# Design review: a nanobody against a Turicibacter conserved domain protein

The target was a conserved domain protein from Turicibacter, possibly a single domain of it.

Target sequence: MSVVEIHMELTNKQYALQDHLFELQHEMDLVEKNIEAHEQDPFISEEQVQSLYRHLWSLQADFNESKKELETVKKRLSELVEIVGGIMSSDF

Starting nanobody, numbered sequentially rather than by an antibody scheme: QLQLVESGGGLVQAGGSMRLSCAASRNLRKYFVGWHRQAPGKQRELVAKIFRTLTDYADSVKGRFTISRDNTKNTVYLQMNSLKVEDTAVYYCAAEILGETELYWGQGTQVTVSS

In silico complex, binder last:
């Protein structure tokens, strides 16, 4: 795989991860609003509320993993730029 | 911003019990709160985590440690029973707010288990 192809693949992955993080944040906000509405409802079971908590826990876990993956992709892109720049500098 | 202060550590004999406290400067309702530990020469590891009423534990402490919280005191506890020498470590309280990855850390409390 060429340097140009690697750069394109990492750039597309960066955009996909950024979109996913935005979607996760939106979903977490919606679930939290749902929890707040249901916690005031005397007819809502404890298990229904705990199911929403488990959903938030799962969303947060995905958010943390996706953010870690995004930071790895950003680091690889930065290293790729440095490698190309280092090759150009060594000809001088 | 969020301040965490651990207390309750000290010296205990193997087989003994100890309770750690993590007092927070604000309400922890939106936070995932965890106890981590770091033994000499080892990497810091997550031991127990709590969010609202949900809990999870590392395999090495399941059945011996219990994490709990008192929302009226903004405090999270770690009850440690059947302590072993390998539980000797500095224990840290850490918290992250829903939707962020940054951890806020306390300064730690030493737990030493003697044989």

All structures and binding effects below were computed, so they are plausible guesses rather than measurements.

## Round 1: L98I

After L98I, the binder was predicted to bind more tightly, and the swap was kept. In CDR3, L98 had rested against the target's M28, L56 and Q60; I98 kept L56 and traded the others for E32. Elsewhere, binder R29 gained a salt bridge to target E36, and binder F32 reached target L56. Isoleucine branches closer to the backbone, which may have settled the loops into a better fit.

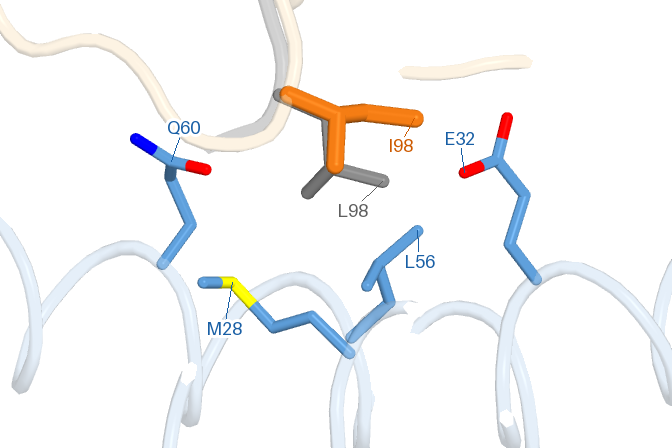
L98I, with the old side chain in gray, the new one in orange and target residues M28, E32, L56 and Q60 in blue. Only one of the repeated predictions is pictured each time, with dashes for its possible hydrogen bonds; the discussion ignores those that don't recur across predictions.

## Round 2: F32L + L54P

The takeaway for F32L + L54P was that predicted binding deteriorated sharply, and both swaps were dropped. F32 in CDR1 had lain against target L56, W57 and Q60, and L54 in CDR2 against target Y53, R54 and W57. The variant could not be placed reliably. Leucine offers less surface than phenylalanine and proline constrains the backbone, so either could have spoiled the fit around W57.

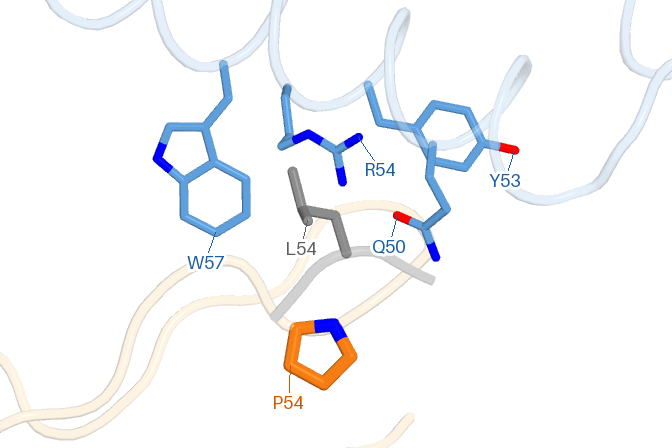
L54P, laid onto the earlier design's pose, beside target Q50, Y53, R54 and W57.

## Round 3: L54F

Against this target, L54F was computed to be unfavorable and was set aside. Leucine had fitted against target Y53, R54 and W57, whereas the phenylalanine variant had no dependable pose. Both side chains are hydrophobic, which suggests that size or shape mattered here.

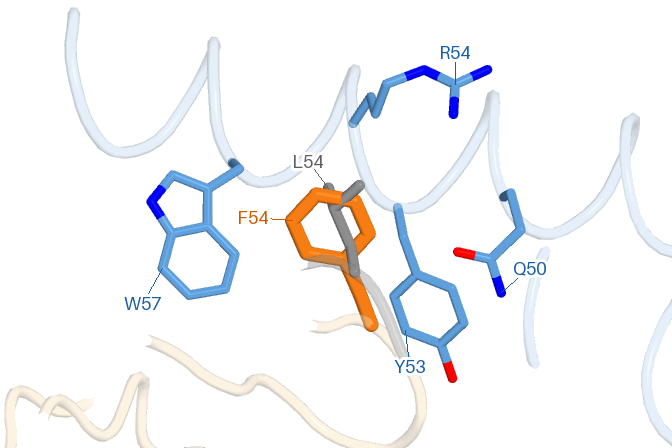
L54F with target Q50, Y53, R54 and W57.

## Round 4: I50M + T53V + L54D + T101S

With I50M + T53V + L54D + T101S, the binder ranked far below the best design so far in predicted binding, and the set was discarded. In CDR2, I50 had grazed target W57, T53 had hydrogen-bonded to target Q50, and L54 had covered target Y53, R54 and W57. In CDR3, T101 had leaned on target F63, N64 and K67.

No trustworthy pose emerged. Valine lacks threonine's hydroxyl, and aspartate would put a charge against two aromatic rings, but no single swap could be blamed.

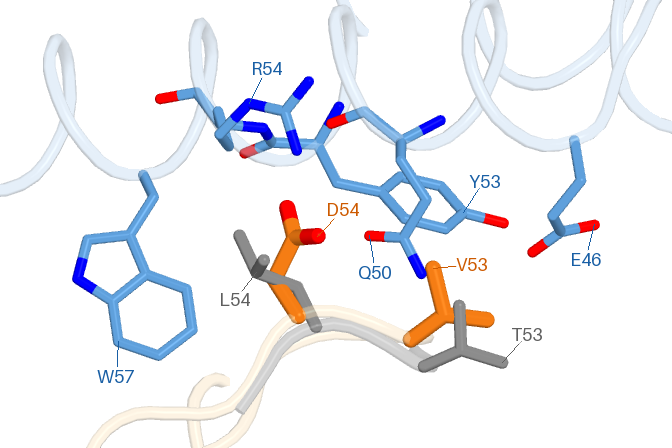
L54D and T53V, laid onto the earlier design's pose, near target E46, Q50, Y53, R54 and W57.

## Round 5: T53S + E96L + G99K + L103E

After T53S + E96L + G99K + L103E, the binder was expected to bind more tightly, and all four swaps were carried forward. In CDR3, K99 kept glycine's backbone hydrogen bond to target Q60 while adding contact with target M28 and salt bridges to target D29 and E32. L96 exchanged glutamate's hydrogen bonds to target Q60 and N64 for packing against Q60.

S53 held target Q50 through a backbone hydrogen bond, position 103 made no lasting contact before or after, and binder D56 lost touch with target W57. Placing lysine beside two acids seemed the likeliest benefit, though this round did not isolate it.

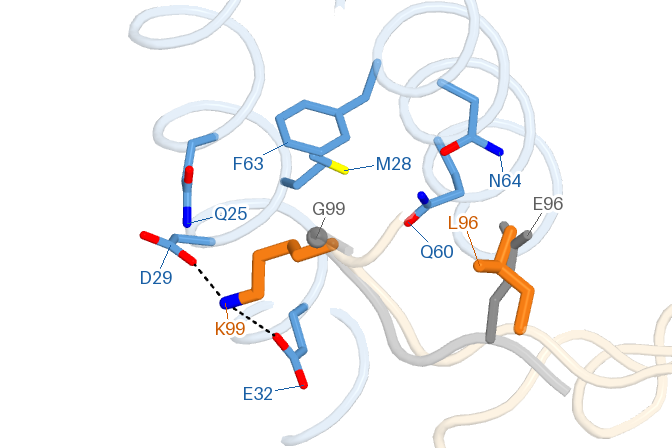
G99K and E96L among target Q25, M28, D29, E32, Q60, F63 and N64.

## Round 6: I97K + T101S

For I97K + T101S, the takeaway was that modelled binding improved, and both CDR3 swaps stayed. Position 97 only brushed target Q60 with either side chain. T101 had sat against target F63, N64 and K67, which the smaller serine hardly reached. These contacts did not explain the gain.

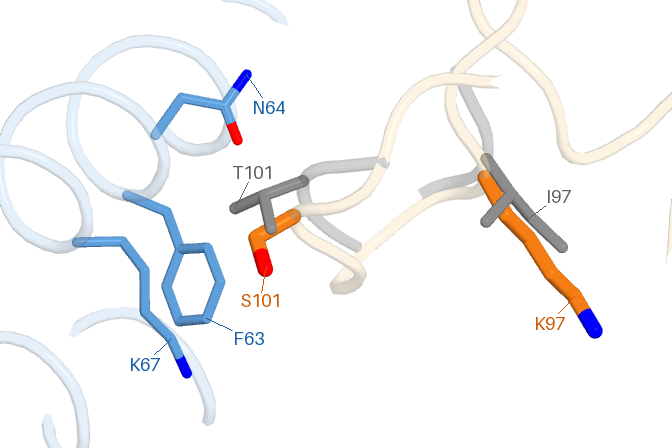
T101S and I97K with target F63, N64 and K67.

## Round 7: I50L + R52F + L54F + I98V

The combination I50L + R52F + L54F + I98V was predicted to be strongly unfavorable and was not kept. By this stage, R52 in CDR2 formed salt bridges with target E36 and E39 and lay against target Y53; F52 retained only Y53. V98 kept target L56 but lost E32. L50 still skimmed target W57, and F54 met the same three residues as leucine had.

The salt bridge from binder R29 to target E36 also passed to binder K30. Removing a positive charge beside two glutamates probably hurt, although L54F had already fared poorly alone.

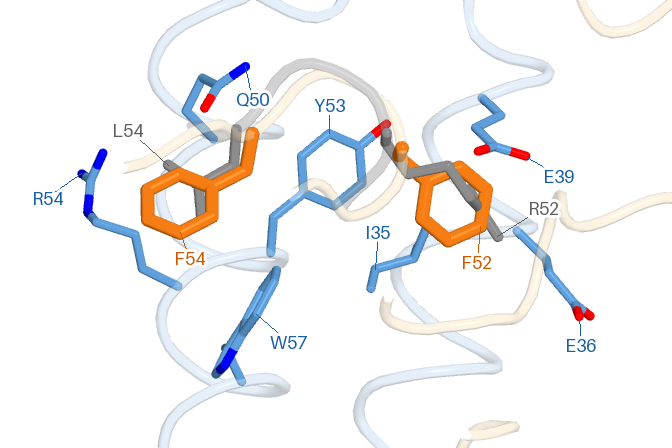
L54F and R52F beside target I35, E36, E39, Q50, Y53, R54 and W57.

## Round 8: F32P + L96E + I98L + S101T

With F32P + L96E + I98L + S101T, predicted binding fell far below that of the best design so far, which was retained. Three swaps restored starting CDR3 residues, at positions facing target Q60 (96), E32 and L56 (98), and F63, N64 and K67 (101). The fourth removed the CDR1 ring that had covered target L56, W57 and Q60. Proline may also have distorted that loop, but with no reliable pose the causes remained open.

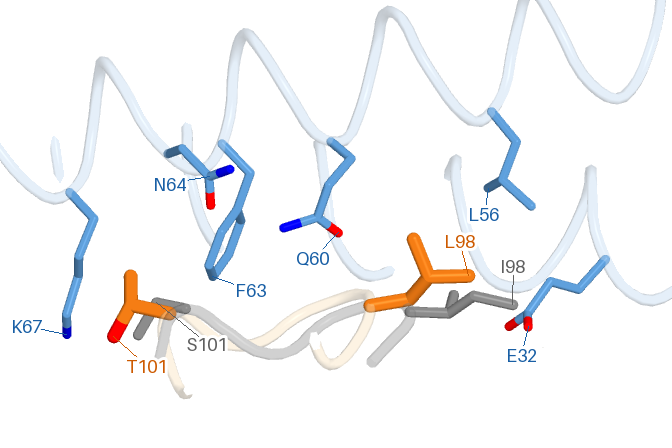
I98L and S101T with target E32, L56, Q60, F63, N64 and K67.

## Round 9: I50L + K99E

After I50L + K99E, the binder was predicted to bind more loosely, and the pair was dropped. Position 50 remained at the fringe of target W57. E99 preserved the contact with target M28 and the backbone bond to target Q60, but set a negative charge beside target D29 and E32, where lysine had formed salt bridges. Turning attraction into repulsion was the likely cost.

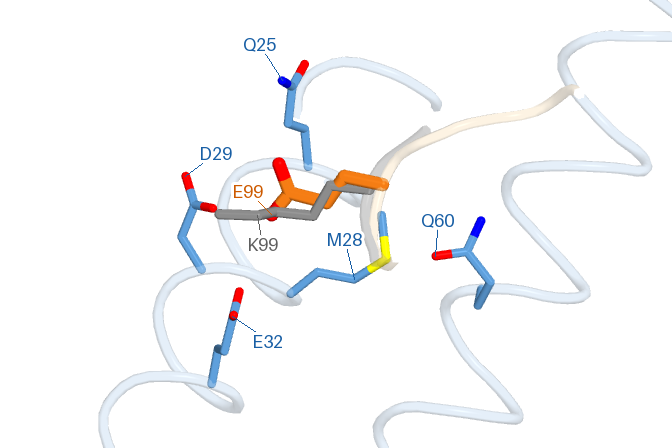
K99E near target Q25, M28, D29, E32 and Q60.

## Round 10: I50L + F51I

The takeaway for I50L + F51I was a steep decline in computed binding, so neither swap stayed. F51 in CDR2 had spanned target Y53, L56 and W57, but I51 no longer reached L56. Binder R29 and R52 both lost their salt bridges to target E36, while position 50 kept its faint contact with target W57. The broad ring may have helped seat the neighboring residues as well as filling space.

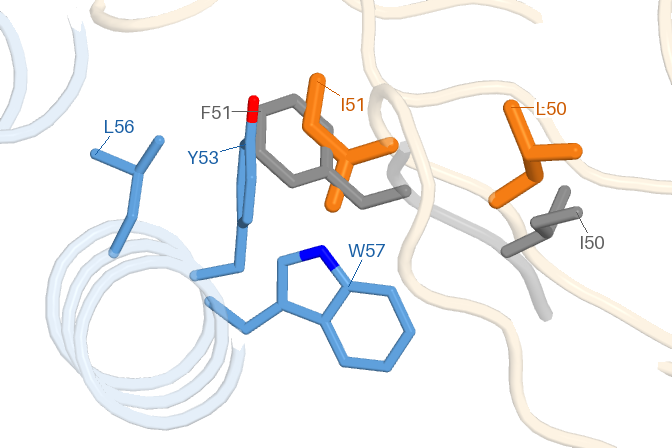
F51I and I50L beside target Y53, L56 and W57.

## Round 11: K99S

K99S was modelled as unfavorable for this target and was rejected. Serine kept the backbone bond to target Q60 and found a hydrogen bond to target Q25, but gave up target M28 and the salt bridges to D29 and E32. This single swap supported the inference that lysine's reach and charge were worth more than a short polar contact.

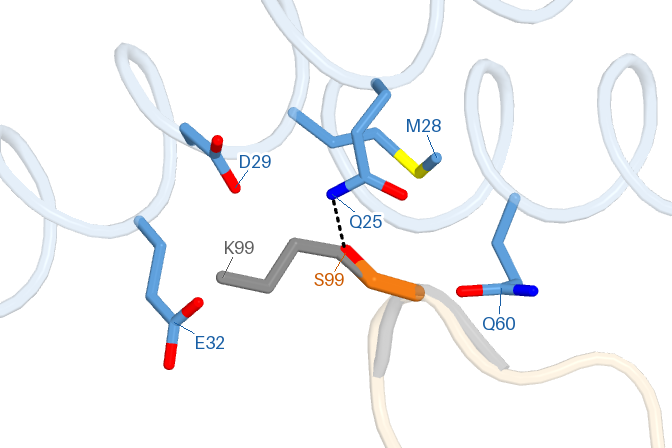
K99S with target Q25, M28, D29, E32 and Q60.

## Round 12: F32M

With F32M, the binder ranked alongside the best design so far in predicted binding, and F32 stayed. Methionine met the same target residues, L56, W57 and Q60, and binder K99 added packing against target D29. A long, flexible hydrophobic side chain could apparently stand in for the ring.

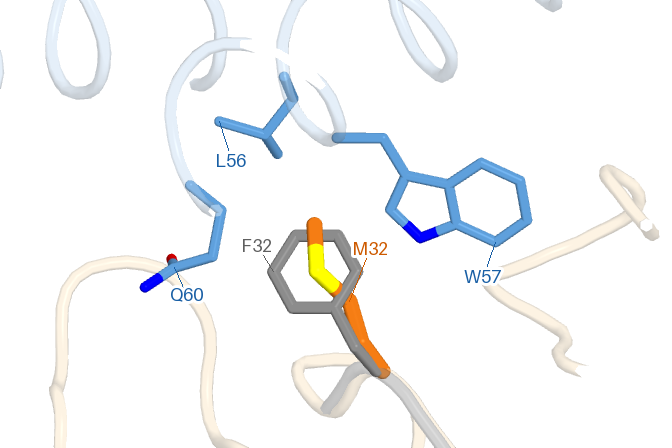
F32M beside target L56, W57 and Q60.

## Round 13: F51I + K99G

After F51I + K99G, the binder was expected to bind much more loosely, and the pair was discarded. I51 again held target Y53 and W57 but missed L56. G99 kept only the backbone bond to target Q60, and binder S53 lost its hydrogen bond to target Q50. The drop probably reflected losses in both CDR2 and CDR3.

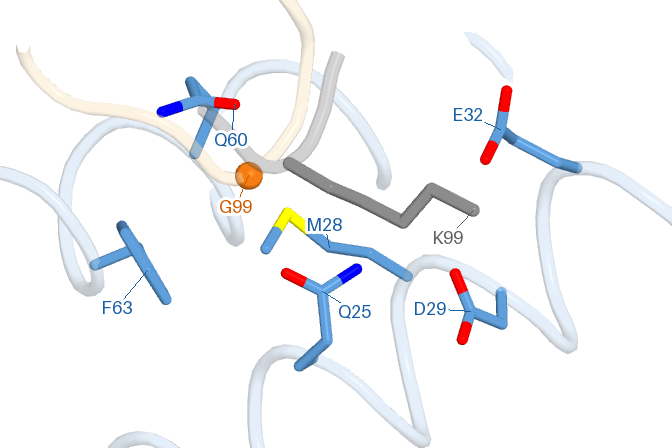
K99G among target Q25, M28, D29, E32, Q60 and F63.

## Round 14: S53E + S101E

For S53E + S101E, the takeaway was that predicted binding deteriorated greatly, and neither swap was adopted. E53 lost serine's hydrogen bond to target Q50 and only grazed target Q50 and Y53. E101 turned a marginal contact with target K67 into packing and a salt bridge. Any benefit from that bridge was apparently outweighed, perhaps by the lost hydrogen bond or by adding two negative charges against an acidic target.

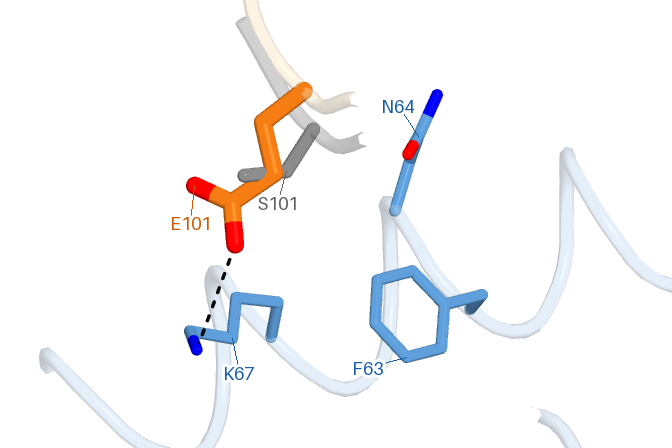
S101E with target F63, N64 and K67.

## Round 15: F51Y + S53R

F51Y + S53R was computed to be highly unfavorable against the target and was dropped. Y51 kept target Y53, L56 and W57 and added a hydrogen bond to target E32. R53 left target Q50 to lie against target Y53 and E39, forming a salt bridge with the latter.

Meanwhile, binder R29 lost its own bridge to E39, and binder F32 lost target L56. The new contacts may have displaced more useful ones.

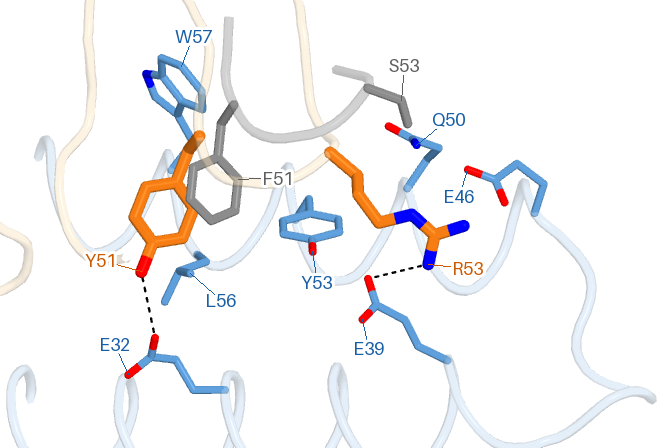
F51Y and S53R among target E32, E39, E46, Q50, Y53, L56 and W57.

## Round 16: F32P + I98L

With F32P + I98L, modelled binding ranked far below that of the best design so far, and both swaps were rejected. Binder F32 had touched target L56, W57 and Q60, and binder I98 target E32 and L56; the variant had no convincing pose. I98L undid an earlier gain, and proline probably removed useful packing in CDR1, but their shares could not be separated.

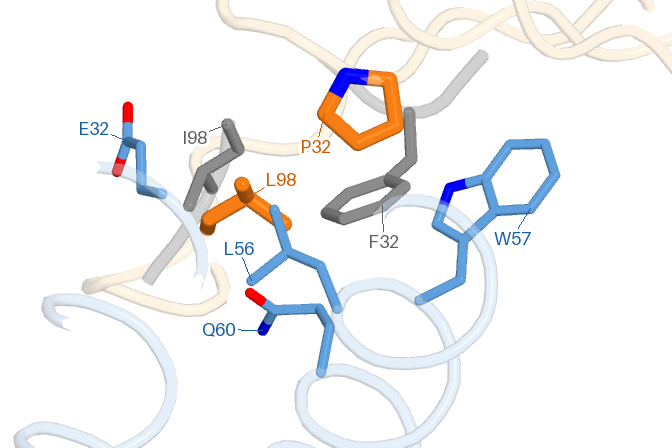
I98L and F32P with target E32, L56, W57 and Q60.

## The final design: T53S + E96L + I97K + L98I + G99K + T101S + L103E

The overall best design came from round 6 and included the swaps from rounds 1 and 5. Its predicted binding was far better than the starting nanobody's, with moderate confidence in the modelled interface.

Final sequence: QLQLVESGGGLVQAGGSMRLSCAASRNLRKYFVGWHRQAPGKQRELVAKIFRSLTDYADSVKGRFTISRDNTKNTVYLQMNSLKVEDTAVYYCAALKIKESEEYWGQGTQVTVSS

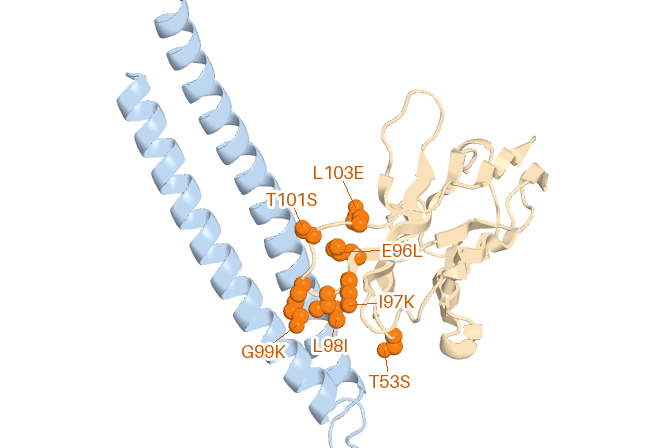
The whole final complex, with the target in pale blue, the binder in pale orange and side chains that differ from the start as orange spheres.

## What the predictions favored for this target

The predictions favored hydrophobic cover over the target's helical Y53, L56 and W57. On the binder, that meant phenylalanine at 51, leucine at 54, isoleucine rather than leucine at 98, and phenylalanine or methionine at 32.

Around this core, they favored positive side chains facing the target's acids. Binder K99 paired with target D29 and E32, binder R29 and R52 with target E36 and E39, and binder K30 with target E32. Of these, only K99 was tested alone. A small hydroxyl-bearing residue at binder position 53 suited target Q50, while backbone hydrogen bonds at binder positions 99 and 100 held target Q60.

The predictions argued directly against phenylalanine at binder position 54 and serine at 99. On the less certain evidence of combined swaps, they also argued against proline at 32 or 54, acids at 53, 54 or 99, arginine at 53, and replacing F51 or R52. They favored preserving this network over adding a salt bridge or hydrogen bond at its expense.